# Designing a minibinder against a DUF1653 domain-containing protein

The target is a DUF1653 domain-containing protein from Clostridiaceae.

Target sequence: MDRTIKPGRYRHFKGNWYVVEGTATHTETEELLVIYSPEDKEKRLFARPLTMFIEAVPDGKENPTGQARRFMHEDEV

Starting binder: DGILAYLMALTPEPQVAQLRKPRVARRFERTAYRVARREGLSPEEFRKARSLVREILSHVREGRPKEAYDALDDLMEVLLGVQ

Predicted starting complex, target first:
Amino acid sequence: MDRTIKPGRYRHFKGNWYVVEGTATHTETEELLVIYSPEDKEKRLFARPLTMFIEAVPDGKENPTGQARRFMHEDEV
Amino acid sequence: DGILAYLMALTPEPQVAQLRKPRVARRFERTAYRVARREGLSPEEFRKARSLVREILSHVREGRPKEAYDALDDLMEVLLGVQ
Repeated sequence: MDRTIKPGRYRHFKGNWYVVEGTATHTETEELLVIYSPEDKEKRLFARPLTMFIEAVPDGKENPTGQARRFMHEDEV
Repeated sequence: DGILAYLMALTPEPQVAQLRKPRVARRFERTAYRVARREGLSPEEFRKARSLVREILSHVREGRPKEAYDALDDLMEVLLGVQ
């Protein structure tokens, strides 16, 4: 499993763009969390476990971009 | 707000299973509706949030934690705009 995340811009499968600011280790669970924020809106920091950040788009979700993963780096889009 | 934050800070399926406990489920439901009111959701958004709450609890009750988690993800987006 990849334990790092390429910094930069990522597109959510619904078309909105985010900037990955970095990662953090959750001190109690030891999970690696991706820290990111909306690109074009007031900065709010979000956190998702890395495994969830890079997972395939869940079955049954509306997927207007058609992309394979929940978030994809700008170089892969 | 504590139980919703607990569930929303969570990683995957095992934590969603806590909603099998009736007291946890009731607090989750009440918290979700409190957040919906606080955030000023439109009537349509509120109906969507309510539908998602019911869906989550149904999936948990039927032993479908993956589906419950996916619906919780949708609920967080409706309530707080989190993707």

All structures and binding outcomes here are computed predictions, and none has been measured.

## Candidate 1

We begin with the binder edits D74->Y/V82->K. D74 forms a salt bridge with target K61, and V82 rests against target F46. Predicted binding drops sharply, and no reliable bound pose emerges. Tyrosine removes a charge pairing and lysine brings charge to a hydrophobic contact, so either could be responsible.

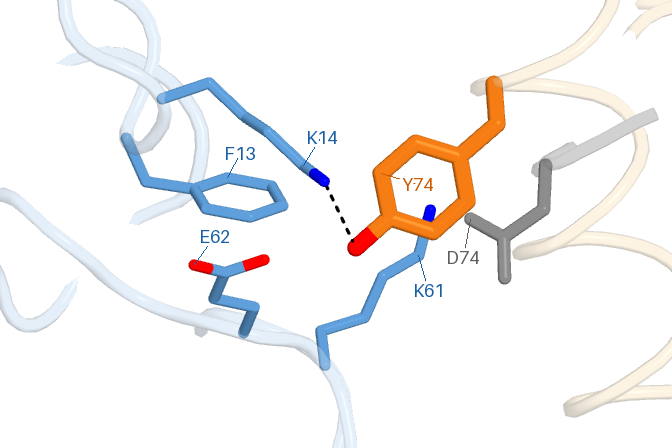
D74->Y near target K14 and K61, with the old side chain gray, the new one orange and target residues blue. The close-ups each come from a single predicted structure, whose polar contacts are dashed; a bond that most other predictions lack is treated as absent in the text.

## Candidate 2

D70->E/D73->N/E77->L changes three acids on binder helix 5. D70 contacts target P58 and K61, D73 pairs with target R48, K61 and R70, and E77 pairs with target K14. Modelled binding is severely impaired. The pose is uncertain, but removing two negative charges opposite a basic patch is a plausible cause.

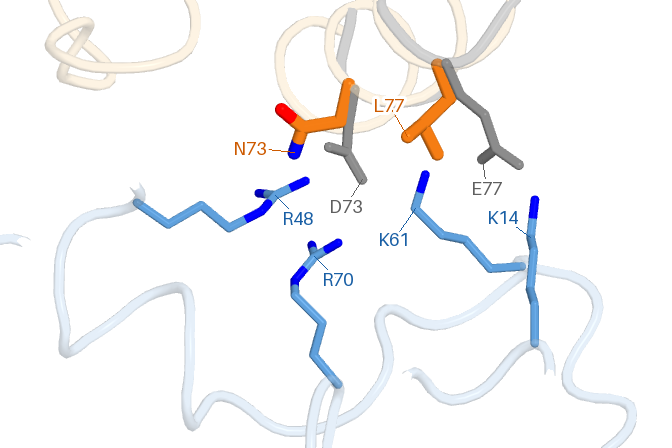
D73->N/E77->L, overlaid on the parent pose, with target K14, R48, K61 and R70.

## Candidate 3

E77->W/V82->F/Q83->I alters the partners of target K14 and F46, along with the binder's last residue. Q83 lies against target H12 and Y18 and hydrogen-bonds to target N16 and Y18. The combination is predicted to be highly detrimental, with no dependable pose. Isoleucine cannot make the amide's hydrogen bonds, and the two new rings may crowd the interface.

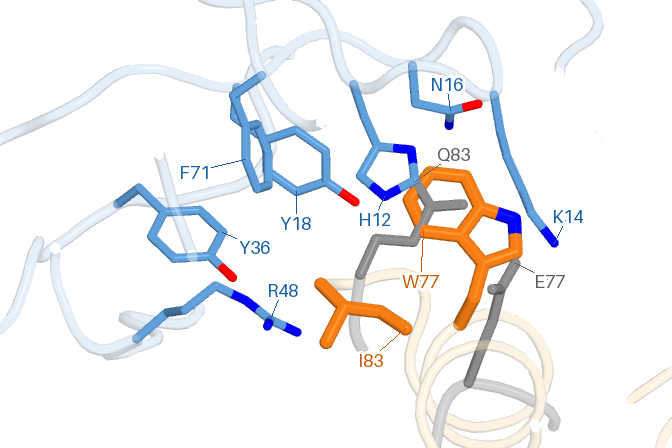
Q83->I/E77->W among target H12, K14, N16 and Y18.

## Candidate 4

In P12->M/D74->E/Q83->A, the helix 2 proline touches target M52, while D74 pairs with target K61 and Q83 bonds to target N16 and Y18. The computed call is unfavorable, and the binder cannot be placed with confidence. Glutamate keeps the charge, so suspicion falls more on losing the amide or the rigid proline.

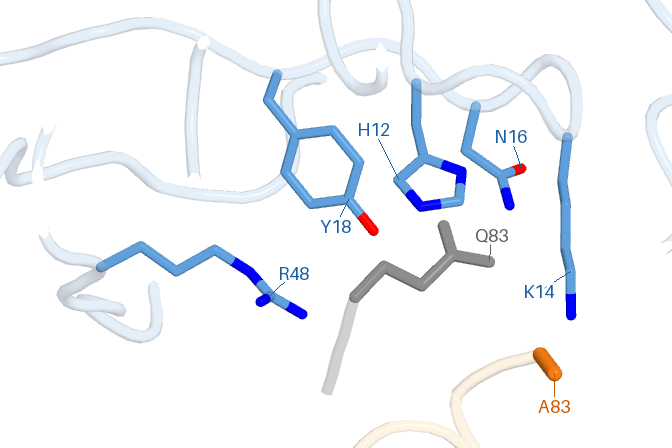
Q83->A, overlaid on the parent pose, with target H12, N16 and Y18.

## Candidate 5

T11->R/D73->Q/D74->V replaces a loop threonine that hydrogen-bonds to target E31 and two aspartates facing the target's basic patch. The model says this greatly weakens the interface, leaving no trustworthy pose. As in candidate 2, losing two acids probably costs electrostatic attraction.

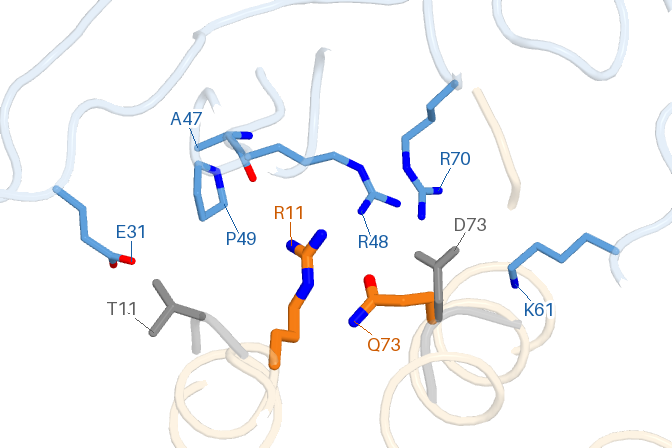
D73->Q/T11->R, overlaid on the parent pose, with target E31, R48, K61 and R70.

## Candidate 6

With D70->E/L80->V/Q83->T, we revisit the neighbors of target P58 and Y18 and also change L80, whose contact is a backbone hydrogen bond to target R44. Expected binding goes down, and the new contacts are unresolved. Threonine may be too short to replace the amide, and beta-branched valine suits a helix less well than leucine.

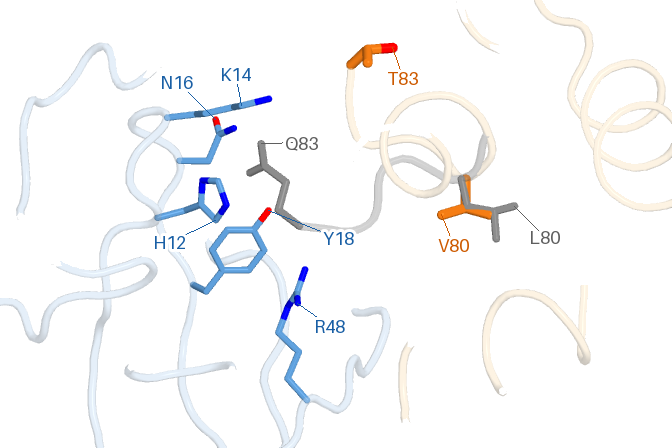
Q83->T/L80->V, overlaid on the parent pose, with target H12, N16 and Y18.

## Candidate 7

D74->S/L80->K/V82->I edits the residues touching target K61, R44 and F46, respectively. Predicted binding is badly impaired, and no convincing complex forms. Removing an acid and adding a lysine makes the binder more positive, which likely suits this basic surface poorly.

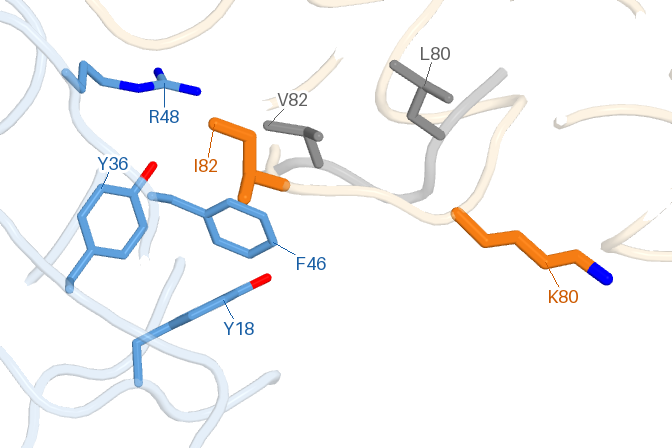
V82->I/L80->K beside target Y18, Y36, F46 and R48.

## Candidate 8

D70->Y/Q83->N changes the aspartate beside target P58 and K61 and the glutamine bonded to target N16 and Y18. For predicted binding, the pair is beneficial, and it becomes the parent sequence for the next edits.

Y70 lies against target E55 and P58 and hydrogen-bonds to that glutamate. N83 keeps glutamine's contacts and adds backbone hydrogen bonds to target Y18 and Y36, perhaps because the shorter amide draws the chain end closer. Elsewhere, binder A9 meets target L33 and binder D74 gains target K14, while the links from binder D73 to target K61 and binder L80 to target R44 disappear. Both edits may contribute.

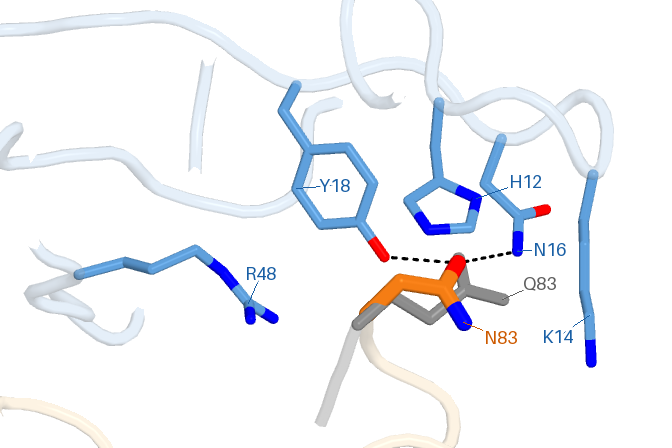
Q83->N with target H12, N16, Y18 and R48.

## Candidate 9

Next comes T11->D/D73->E. In the new parent sequence, T11 touches target P49, and D73 pairs with target R48 and R70. The computed verdict is strongly unfavorable.

E73 keeps both salt bridges and adds target K61, but D11 has no stable contact, binder A9 leaves target L33, and binder Y70 leaves target E55. The longer acid may shift the binder, and D11 may be repelled by target E31. An extra salt bridge does not guarantee a better interface.

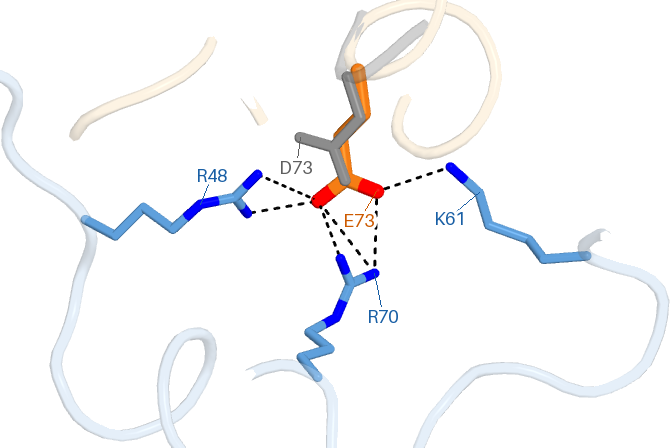
D73->E facing target R48, K61 and R70.

## Candidate 10

D73->K/L80->F/V82->N changes the acid paired with target R48 and R70, a leucine grazing target K41, R44 and F46, and a valine against target P38 and F46. The model finds a much weaker interface and no settled pose. Charge repulsion at binder position 73 and lost hydrophobic packing at 82 are both reasonable explanations.

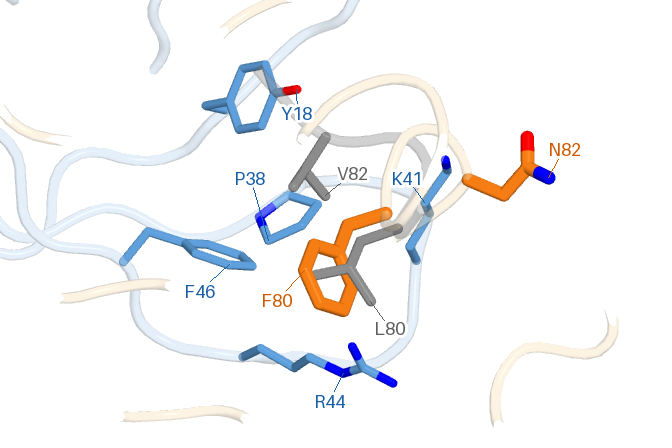
V82->N/L80->F, overlaid on the parent pose, with target P38, K41, R44 and F46.

## Candidate 11

E39->M/N83->Q changes a helix 3 glutamate that only brushes target R44, and the terminal asparagine nestled against target H12 and Y18. Predicted binding falls. M39 makes no lasting contact, and Q83 lacks the backbone hydrogen bonds to target Y18 and Y36. This supports a preference for the shorter amide, although losing the charge of binder E39 may also matter.

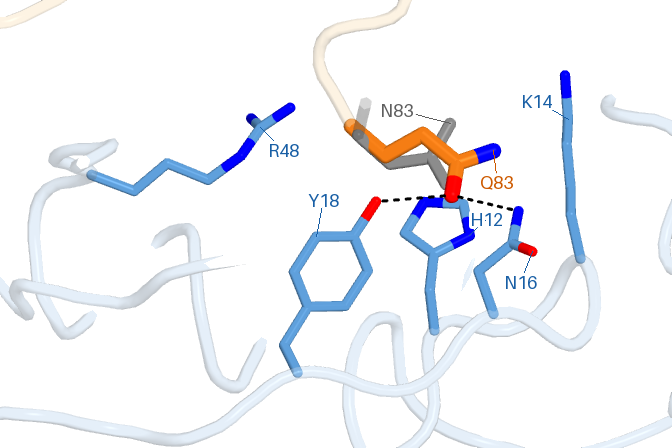
N83->Q with target H12, N16, Y18 and R48.

## Candidate 12

M8->Q/L80->W edits two lightly engaged residues: M8 on helix 1 skims target A47, R48 and P49, and L80 skims target K41, R44 and F46. Modelled binding is heavily impaired. Tryptophan may be too bulky here, but without a reliable pose the contacts cannot tell us.

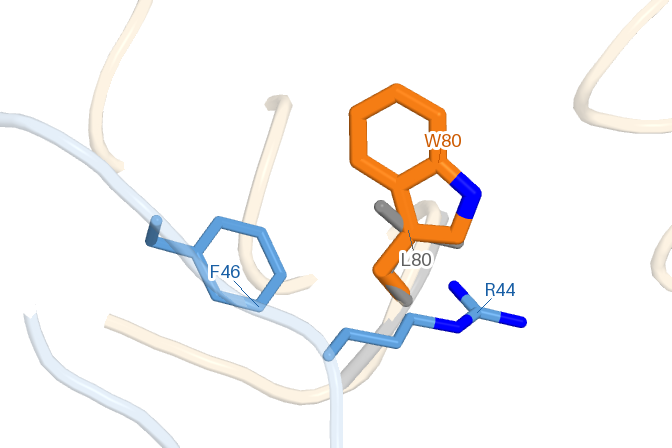
L80->W beside target R44 and F46.

## Candidate 13

In Y70->F/D74->S/E77->V, the tyrosine hydrogen-bonds to target E55, both acids pair with target K14, and D74 also reaches target K61. The set is predicted to be very detrimental, and the binder's placement is unclear. All three replacements remove groups that made polar contacts, which probably accounts for the loss.

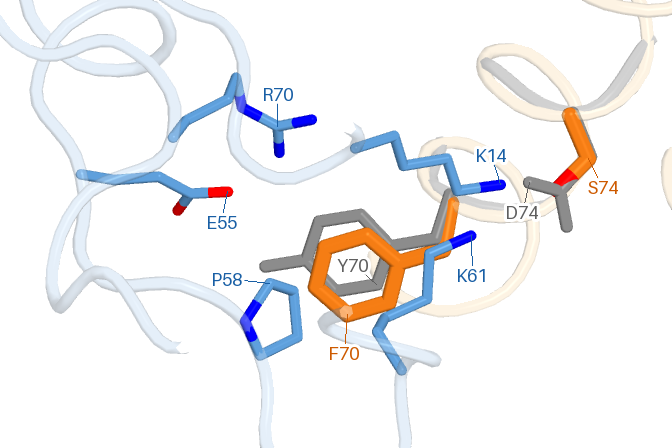
Y70->F/D74->S, overlaid on the parent pose, with target K14, E55, P58 and K61.

## Candidate 14

M8->F/A9->L enlarges two helix 1 residues, one loosely touching target A47, R48 and P49, the other against target L33. The computed call is roughly neutral, so the parent sequence stays. F8 leans on target R48, and L9 contacts target L33 and A47. Binder D74, G81 and V82 lose contacts with target K14, K41 and P38, respectively, which may cancel the added packing.

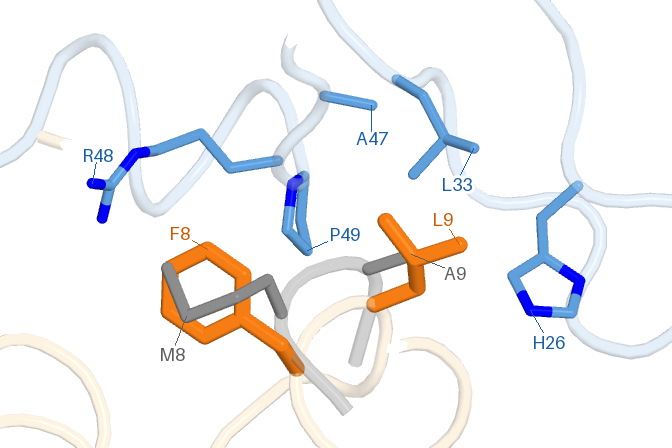
A9->L/M8->F near target L33, A47, R48 and P49.

## Candidate 15

Y70->F/V82->A trims the hydroxyl that bonds to target E55 and the side chain lying against target P38 and F46. The model says the interface weakens drastically, with no credible pose. Both candidates containing Y70->F fare poorly, suggesting that the hydroxyl matters, but neither isolates it. Here alanine may also be too small to pack well.

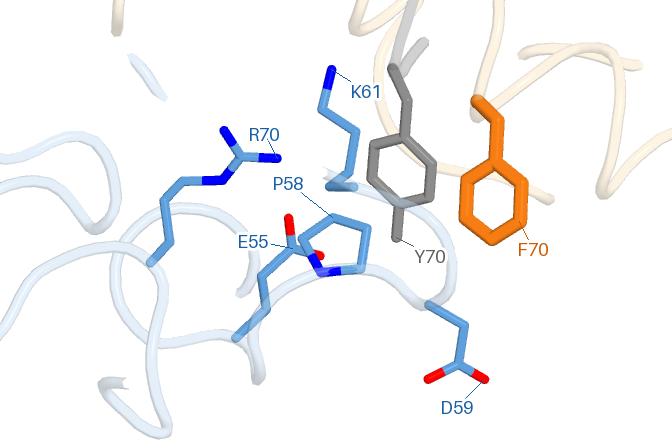
Y70->F beside target E55, P58 and K61.

## Candidate 16

M8->R/P14->R/K66->R introduces three arginines. M8 makes only glancing contact around target R48, while P14 on helix 2 and K66 on helix 5 have no consistent target partner. Predicted binding rises sharply, and this becomes the parent sequence.

R66 forms a salt bridge with target E55, and R14 rests on target T29. Binder T11 gains packing against target E31, and binder N83 adds a hydrogen bond to target H12. R8 sits near the like charge of target R48, so the gain may come despite that edit. The new salt bridge is an attractive explanation, but we cannot separate the three effects.

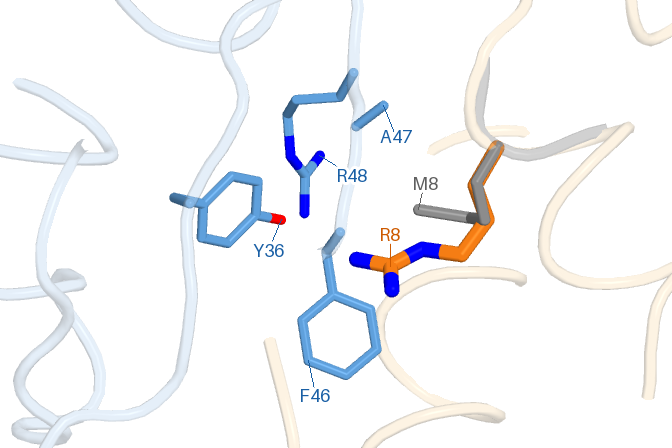
M8->R near target Y36, F46, A47 and R48.

## Candidate 17

T11->A/D73->E changes the threonine against target E31 and P49 and the aspartate paired with target R48 and R70. Expected binding is impaired. A11 scarcely reaches threonine's partners. E73 keeps both salt bridges and adds a hydrogen bond to target H12, but binder Y69 loses its hydrogen bond to target R48. Either loss could explain the result.

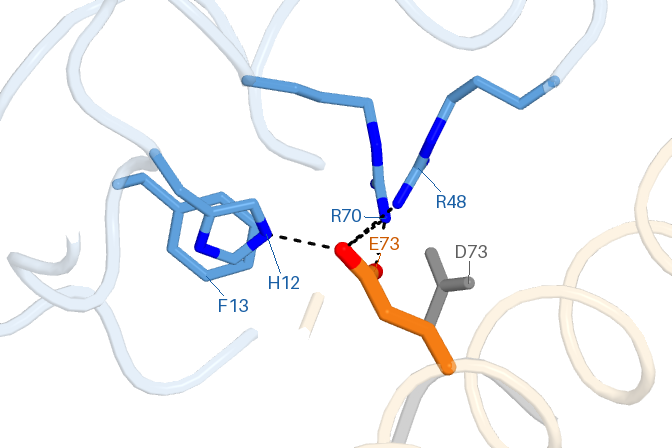
D73->E with target H12, F13, R48 and R70.

## Candidate 18

L7->F/D73->E lengthens the same acid and changes a helix 1 leucine with no regular target contact. For modelled binding, this is detrimental. F7 also finds no partner, while E73 again gains target H12 as binder Y69 loses its bond to target R48. All three candidates with D73->E do worse, so the extra methylene probably disturbs neighboring contacts, though it is never tested alone.

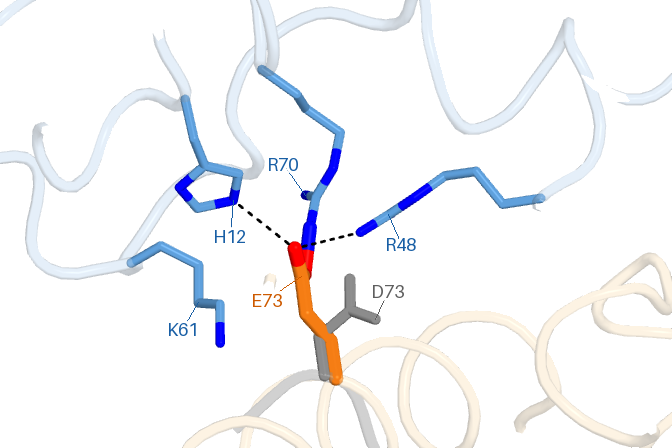
D73->E with target H12, R48, K61 and R70.

## What the target wants

The best design is candidate 16, carrying M8->R/P14->R/K66->R/D70->Y/Q83->N. It has a confidently modelled interface and is predicted to bind far better than the start.

Final binder: DGILAYLRALTPERQVAQLRKPRVARRFERTAYRVARREGLSPEEFRKARSLVREILSHVREGRPREAYYALDDLMEVLLGVN

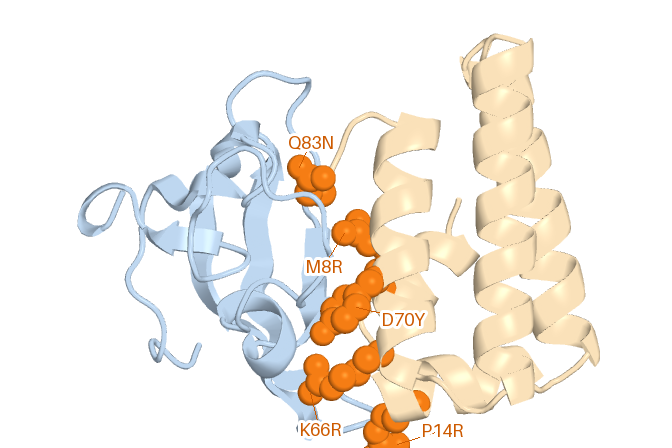
The final complex, with the target pale blue, the binder pale orange and side chains that differ from the start as orange spheres.

The predictions favor an acidic face on binder helix 5: D73 for target R48 and R70, D74 for target K14 and K61, and E77 for target K14. Beside it, binder R66 and Y70 engage target E55, and binder Y69 contacts target R48 and M52. At the binder's tail, they favor valine at 82 against target F46 and a short amide at 83 bonding to target H12, N16 and Y18. Binder A9, T11, P12 and R14 supply further packing.

The predictions argue against neutralizing or reversing the binder's acids at 73, 74 and 77, lengthening D73, removing the Y70 hydroxyl, or replacing T11, L80 or V82. Because every candidate combines edits, these preferences for single positions remain inferences.